# Designing a minibinder for nuclear receptor 2C2-associated protein

Target, nuclear receptor 2C2-associated protein: MAHSLVCPETVSRVSSVLNRNTRQFGKKHLFDQDEETCWNSDQGPSQWVTLEFPQCICVSQLQIQFQGGFSSRQGRLEGSLGSEALSKIVDFYPEDNNSLQTFPVPPAEVDRLKVTFEDTTDFFGRVVIYHLRVLGKKKE

Starting binder, 92 residues: GRLSEEKYIKYEALLFIILIIGLEKHSDPDISKNISRNYEFHLAQLDYLKNGPNEEDEDEDEEEYEEYDYSEEELEKILVLMIIQFYLIALQ

Predicted structure:
């Protein structure tokens, strides 16, 4: 089984958390590989996740599992290396279902990623995500 | 303001009724689980509208944002849209 490049040293942040209840709905559930826990965002026009890696990586694939009814029709992956500003890597277009979806990424060398979710299926702009996996190679 | 107890009881009952109707309509376990999870998340939002943020747990990396003070008209719009959205999920 392929493993995500997200590791304990990766610094993650999210746009919002439902009810500010980080224990139940917080960002840690994106990476805990527990099929029953998830990140629930709060309402808003867009939602995002940022990741800061301890070293440069070459990202080549995203895997995302939404909760049906709380997905986005459009996503955007941005990245940067070092002191550079974030720039767009790829747009992707999830299906509104519960499957673990795979999105190809043109290989990009980064130490920072931002995933933005827009055009949500939820009326209030919420997203619910069980797993967010970043696949590729570490540059050690 | 926050959602009154009377309105909380009304909309909590509506969410539950929709849950029961949706679970009765569908026998597929995957669809039933999806409806139940959607019920949980809508109920959590309703609870927030009544009780505000959870004070038990604080994440040091949590984004800070302003608490909304909704008018009665804004609350009613939110509640109606919540019911409509869950109804559409449960009865599709």
């Amino acid at each position: 089984m392929a493993h995500s490049l997200v590791c304990p040293e990766t610094v993650s942040r999210v746009s919002s958390v439902l009810n500010r209840n980080t224990r139940q709905f917080g960002k840690k559930h994106l990476f805990d590989q527990d099929e029953e826990t998830c990140w629930n965002s709060d309402q808003g026009p867009s939602q995002w996740v940022t990741l800061e890696f301890p070293q440069c990586i070459c990202v080549s694939q995203l895997q995302i599992q939404f909760q049906g009814g709380f997905s986005s029709r459009q996503g955007r992956l941005e990245g940067s290396l070092g002191s550079e500003a974030l720039s767009k890597i790829v747009d992707f277009y999830p299906e509104d279902n519960n499957s673990l979806q795979t999105f190809p990424v043109p290989p990009a060398e980064v130490d920072r990623l931002k995933v933005t979710f827009e055009d949500t299926t939820d009326f209030f702009g919420r997203v619910v995500i069980y797993h967010l996996r970043v696949l590729g190679k570490k540059k050690e | 303001g926050r959602l009154s107890e009377e309105k909380y009881i009304k909309y909590e009952a509506l969410l539950f009724i929709i849950l029961i109707i949706g679970l009765e309509k569908h026998s597929d376990p995957d669809i039933s689980k999806n409806i139940s999870r959607n019920y949980e998340f809508h109920l959590a939002q309703l609870d927030y509208l009544k009780n505000g943020p959870n004070e038990e747990d604080e994440d040091e990396d949590e984004e800070e944002y302003e608490e909304y003070d909704y008018s009665e008209e804004e609350l009613e719009k939110i509640l109606v849209l919540m019911i409509i959205q869950f109804y559409l999920i449960a009865l599709q």

The site consists largely of target loops, presenting aromatic Phe70, Phe123 and Phe124 among polar residues such as Asn19, Arg20, Gln67 and Arg126. The binder meets it with helices 2 and 3 and the acidic loop between them.

All structures and outcomes here are model predictions, and none comes from an experiment. Each mutant is made from, and compared with, the best binder so far, called the incumbent.

## Mutant 1

Q: What do p.Gln45Phe in helix 2 and p.Asn54Asp in the loop do?

A: Predicted binding is about unchanged, so the incumbent stays. Position 45 trades a hydrogen bond to target Arg126 for packing against Arg126 and Phe124. Asp54 keeps the backbone hydrogen bond to target Asn19 and adds a bond to Asn21.

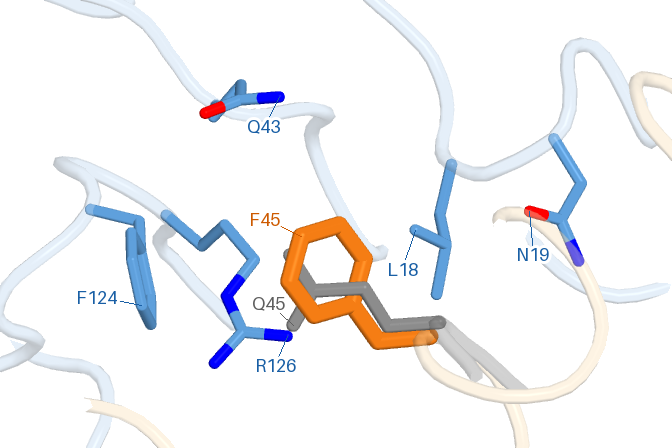
Mutation p.Gln45Phe near target Phe124 and Arg126, with the old side chain gray, the new one orange and target residues blue. Here and below, any dashes link polar atoms that lie close in one sampled model; a bond that most other predictions lack is treated as absent in the text.

## Mutant 2

Q: How does p.Asp59Asn in the loop fare?

A: The predicted effect is neutral, and the mutation is dropped. Asp59 only grazes target Thr22 and Lys27, and Asn59 makes no lasting contact, so little seems at stake.

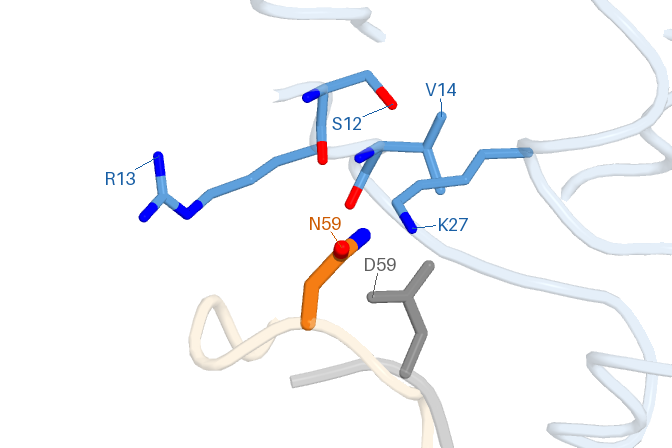
Mutation p.Asp59Asn near target Arg13 and Lys27, with the old binder superposed.

## Mutant 3

Q: What follows from p.Gln45Phe with the loop mutation p.Glu66Ile?

A: The pair is predicted to boost binding greatly and becomes the incumbent. Phe45 again lies against target Phe124 and Arg126, plausibly burying more nonpolar surface than glutamine. Ile66 gives up a faint touch on target Arg20. Since Phe45 brought no gain alongside Asp54, neither mutation can take sole credit.

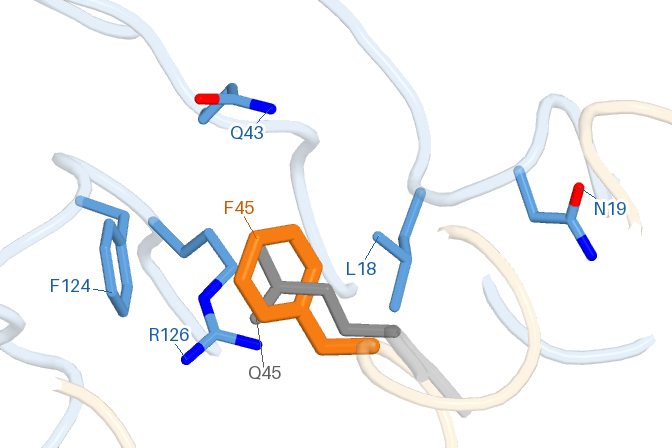
Mutation p.Gln45Phe near target Leu18, Phe124 and Arg126.

## Mutant 4

Q: What does p.Arg37Lys in helix 2 change?

A: Predicted binding holds level, and Arg37 stays. Lysine still rests on target Gln67 but loses arginine's hydrogen bonds to Tyr130 and the Glu36 backbone, which therefore appear dispensable.

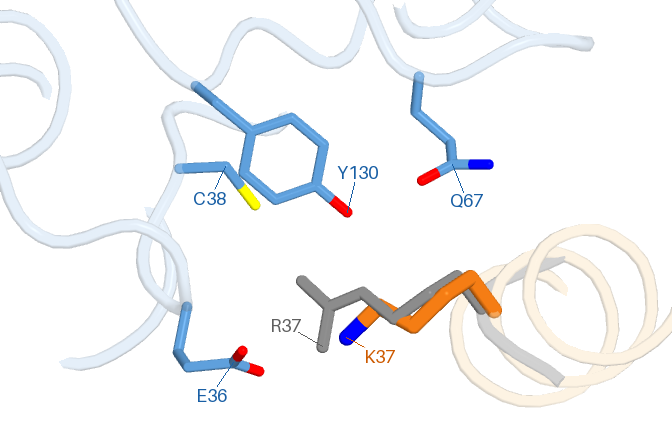
Mutation p.Arg37Lys near target Glu36, Gln67 and Tyr130.

## Mutant 5

Q: What happens with p.Phe41Leu in helix 2?

A: It is predicted to diminish binding sharply and is discarded. Phe41 nestles among target Phe25, Cys38, Asn40, Gln67, Phe70 and Val128. Leucine reaches only Gln67, Phe70 and Val128, and the backbone hydrogen bond to target Arg126 disappears. Hydrophobicity without the broad ring seems insufficient.

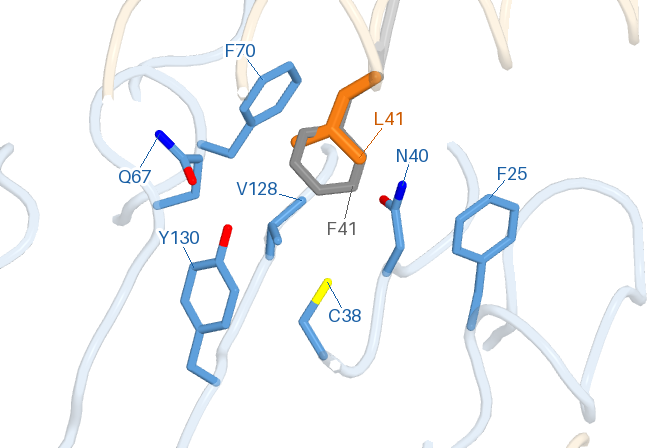
Mutation p.Phe41Leu near target Cys38, Phe70 and Val128.

## Mutant 6

Q: How do p.Asp61Lys in the loop and p.Ile78Val in helix 3 fare?

A: Their predicted effect is negative, so the incumbent stands. Asp61 lies against target Lys27, whereas Lys61 stays clear, perhaps through charge repulsion. Val78 still meets target Phe124, with a smaller side chain. Either mutation could be responsible.

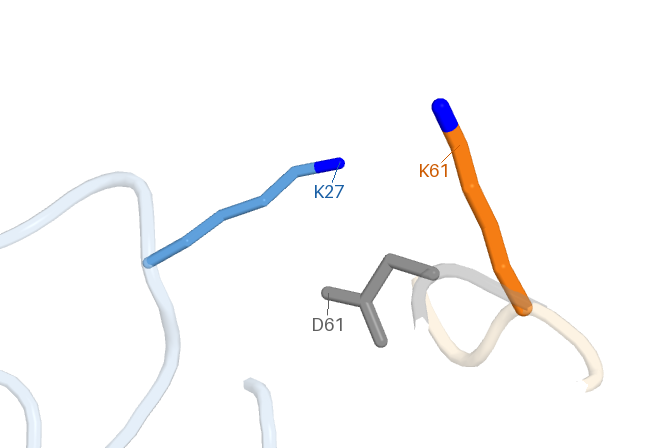
Mutation p.Asp61Lys near target Lys27, with the old binder superposed.

## Mutant 7

Q: What comes of p.Phe41Val with the loop mutation p.Glu62Arg?

A: Together they are predicted to diminish binding, and neither is kept. Val41 retains only target Phe70 from the ring's former surroundings. Arg62 replaces a salt bridge to target Arg20 with neighbouring positive charges. Both changes plausibly hurt.

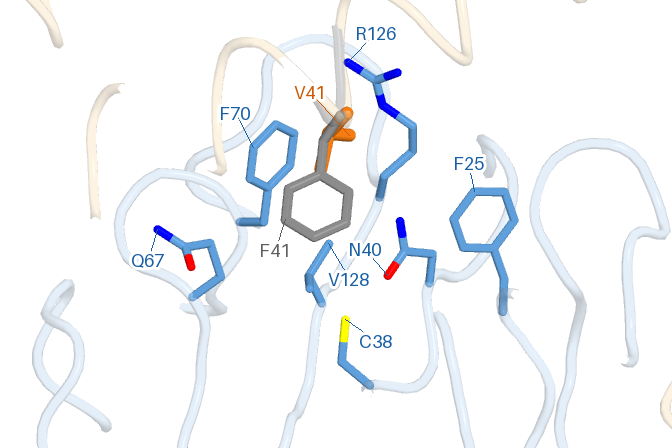
Mutation p.Phe41Val near target Asn40, Phe70 and Val128.

## Mutant 8

Q: What does p.Ile89Tyr in helix 3 do?

A: It is predicted to boost binding, giving a new incumbent. Isoleucine hardly reaches target Gly69, while tyrosine lies against Gly68 and Gly69. Glycines leave their backbone exposed, which probably suits a flat ring. The gain comes although binder Asn34 loses its hydrogen bond to target Gln67.

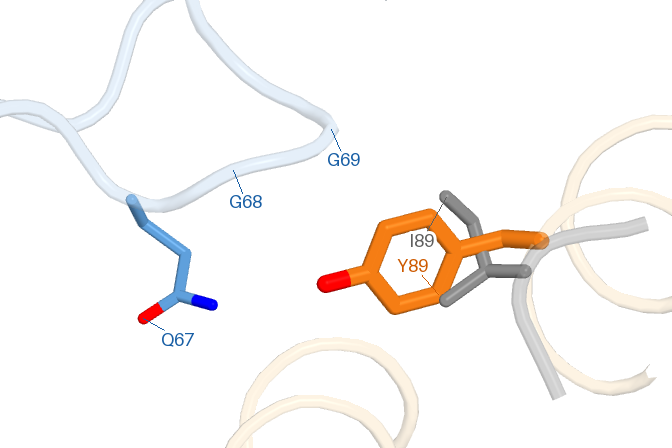
Mutation p.Ile89Tyr near target Gly68 and Gly69.

## Mutant 9

Q: What results from p.Arg37Ala with the loop mutation p.Glu56Lys?

A: The predicted effect is neutral, leaving the incumbent in place. Ala37 forfeits the hydrogen bonds to target Glu36 and Tyr130, again suggesting that they matter little. Position 56 goes from brushing target Arg23 to leaning on Arg20, despite the matching charge.

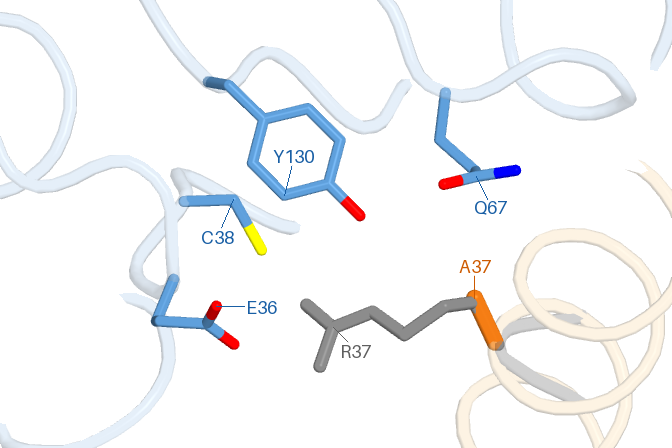
Mutation p.Arg37Ala near target Glu36 and Tyr130.

## Mutant 10

Q: How does p.Phe41His fare?

A: The predicted effect is strongly negative, and Phe41 stays. Histidine hydrogen-bonds to target Asn40 and still meets Phe70 and Val128, but loses Cys38, Gln67 and the backbone bond to Arg126. A smaller, polar ring apparently fills this space poorly.

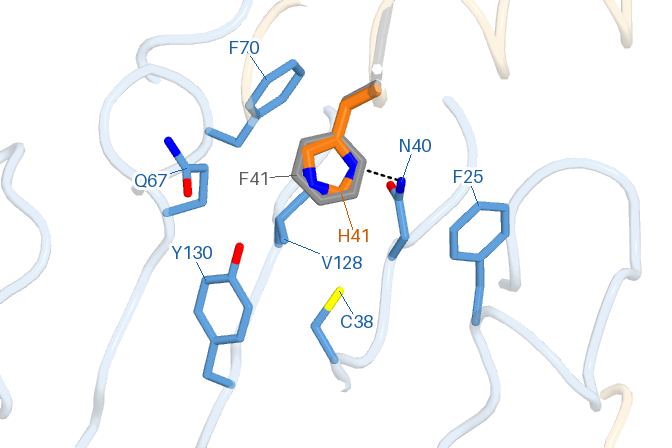
Mutation p.Phe41His near target Asn40, Phe70 and Val128.

## Mutant 11

Q: What do the loop mutations p.Asn54Glu and p.Glu60Tyr do?

A: Predicted binding stays much the same, so both are dropped. Glu54 preserves the link to target Asn19, which runs between backbones. Position 60 exchanges target Thr22 for Val17 and Arg20, while binder Glu63 leaves target Trp48.

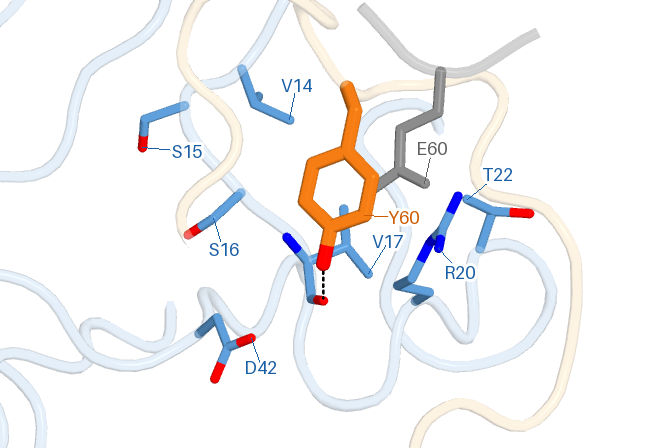
Mutation p.Glu60Tyr near target Val17, Arg20 and Thr22.

## Mutant 12

Q: What about p.Asn34Glu in helix 2 with p.Pro53Glu and p.Glu56Asp in the loop?

A: The set is predicted to diminish binding and is not kept. Glu34 touches target Asn98 without asparagine's hydrogen bond, though its backbone bonds to Gln67. Position 53 swaps packing on target Arg20 for a backbone bond to Asn19, and Asp56 makes no stable contact. Binder Phe41 also loses its bond to target Arg126. No single cause is isolated.

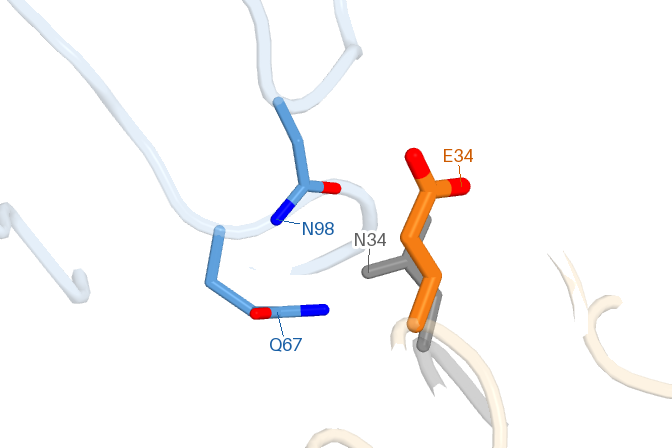
Mutation p.Asn34Glu near target Gln67 and Asn98.

## Mutant 13

Q: How do p.His42Gln in helix 2 and p.Tyr68Lys in the loop fare?

A: The predicted effect is negative, and the incumbent remains. Gln42 keeps the hydrogen bond to target Arg126 but lacks histidine's packing on Phe70. Lys68 still touches target Gln43 and adds a salt bridge to target Asp42. Lost ring packing, including some by binder Phe41, may outweigh that bridge.

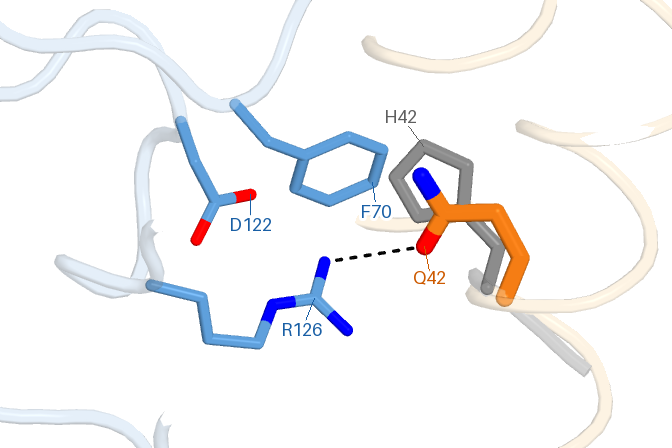
Mutation p.His42Gln near target Phe70 and Arg126.

## Mutant 14

Q: What does p.Gln85Glu in helix 3 change?

A: Predicted binding is essentially unaltered, so Gln85 stays. Glutamate loses the hydrogen bond to target Asp122 and puts a negative charge beside it. The similar shape preserves packing on Asp122 and Phe123 and the bond to the Phe123 backbone, which may suffice.

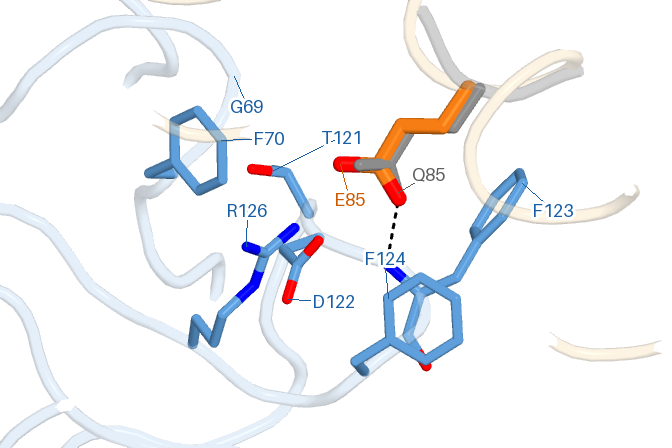
Mutation p.Gln85Glu near target Asp122 and Phe123.

## Mutant 15

Q: What follows from p.Glu62Asp and p.Glu63Ala in the loop with p.Tyr89Asp?

A: They are predicted to diminish binding greatly and are discarded. Position 62 loses its faint contacts around target Val17, Ala63 leaves target Trp48, and Asp89 scarcely reaches target Gly69. Mutant 8 makes the missing tyrosine a likely contributor, though the loop may share the cost.

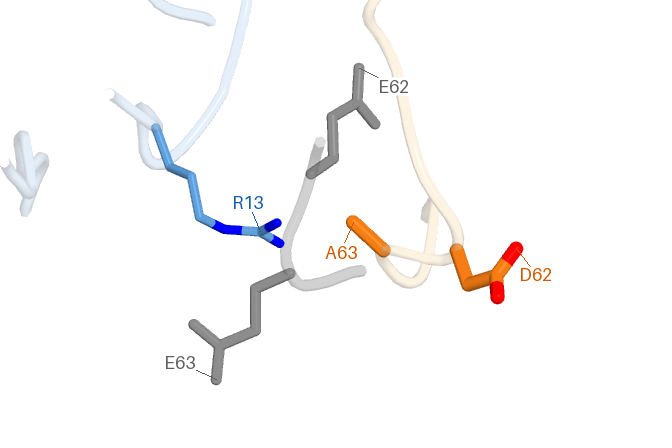
Mutations p.Glu62Asp and p.Glu63Ala with target Arg13, the old binder superposed.

## Mutant 16

Q: What do p.Asn38Asp and p.His42Asp in helix 2 do with p.Glu56Arg?

A: Their predicted effect is negative, so none is kept. Asp38 stays on target Phe70, but its hydrogen bond moves from the Gly68 backbone to Gln67. Binder Asp42 forms a salt bridge with target Arg126 and leaves Phe70, while Arg56 finds no stable partner. As in mutant 13, lost histidine packing is a possible cause.

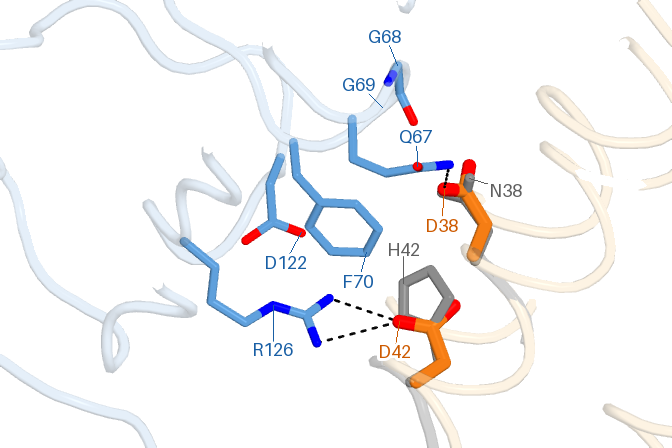
Mutations p.Asn38Asp and p.His42Asp near target Gln67, Phe70 and Arg126.

## Mutant 17

Q: How do p.Glu6Lys in helix 1, p.Asp57Gly in the loop and p.Met82Ile in helix 3 fare?

A: The combination is predicted to boost binding and becomes the incumbent. Position 6 has no lasting target contact before or after. Gly57 newly skims target Arg20 and Thr22, and Ile82 meets target Phe124 as methionine does. These contacts do not explain the gain.

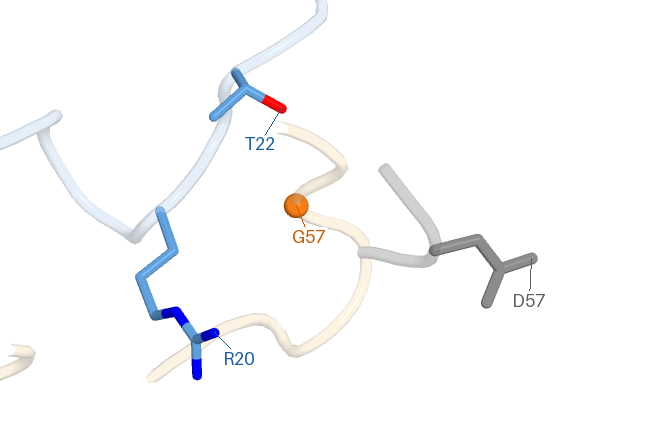
Mutation p.Asp57Gly near target Arg20 and Thr22, with the old binder superposed.

## Mutant 18

Q: What comes of p.Glu62Ser in the loop and p.Glu72Asp in helix 3?

A: The predicted effect is neutral, and the incumbent stays. Position 62 shifts from target Val17 to Ser16, while position 72 has no stable contact in either form.

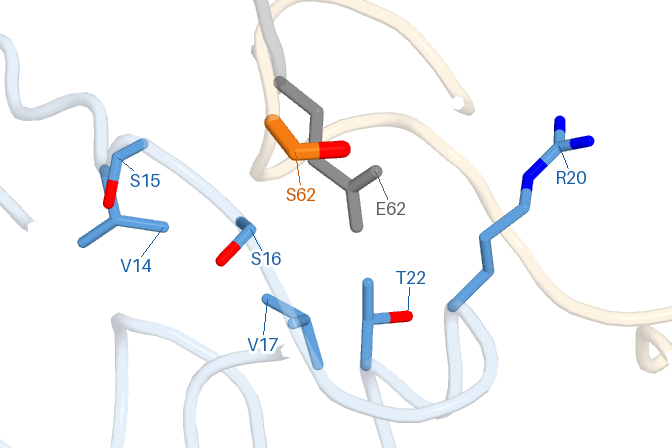
Mutation p.Glu62Ser near target Ser16 and Val17.

## The final design

Mutant 17 is the best overall, with far better predicted binding than the start and a confidently modelled interface. It carries p.Glu6Lys, p.Gln45Phe, p.Asp57Gly, p.Glu66Ile, p.Met82Ile and p.Ile89Tyr.

Final binder: GRLSEKKYIKYEALLFIILIIGLEKHSDPDISKNISRNYEFHLAFLDYLKNGPNEEGEDEDEEEYIEYDYSEEELEKILVLIIIQFYLYALQ

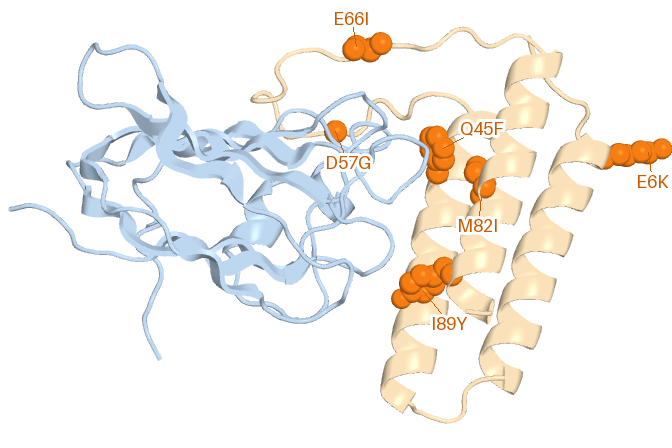
The final complex, with the target pale blue, the binder pale orange and side chains that differ from the start as orange spheres.

## What this target wants

The predictions favor aromatic packing from helices 2 and 3. The clearest requirement is binder Phe41, against target Cys38, Phe70 and Val128, followed by Tyr89 over target Gly68 and Gly69. They also favor designs with His42 against target Phe70 and Phe45 against target Phe124 and Arg126, although neither position was varied alone. Nonpolar binder residues 78, 81 and 82 cover target Phe124, with Leu81 and Gln85 meeting Phe123.

Polar contacts appear more negotiable: binder positions 37, 59 and 85 accept the replacements tried. The predictions argue against smaller or polar residues at 41. More tentatively, they discourage aspartate at 89, giving up the ring at 42, and positive charges at 61 or 62, which face target Lys27 and Arg20.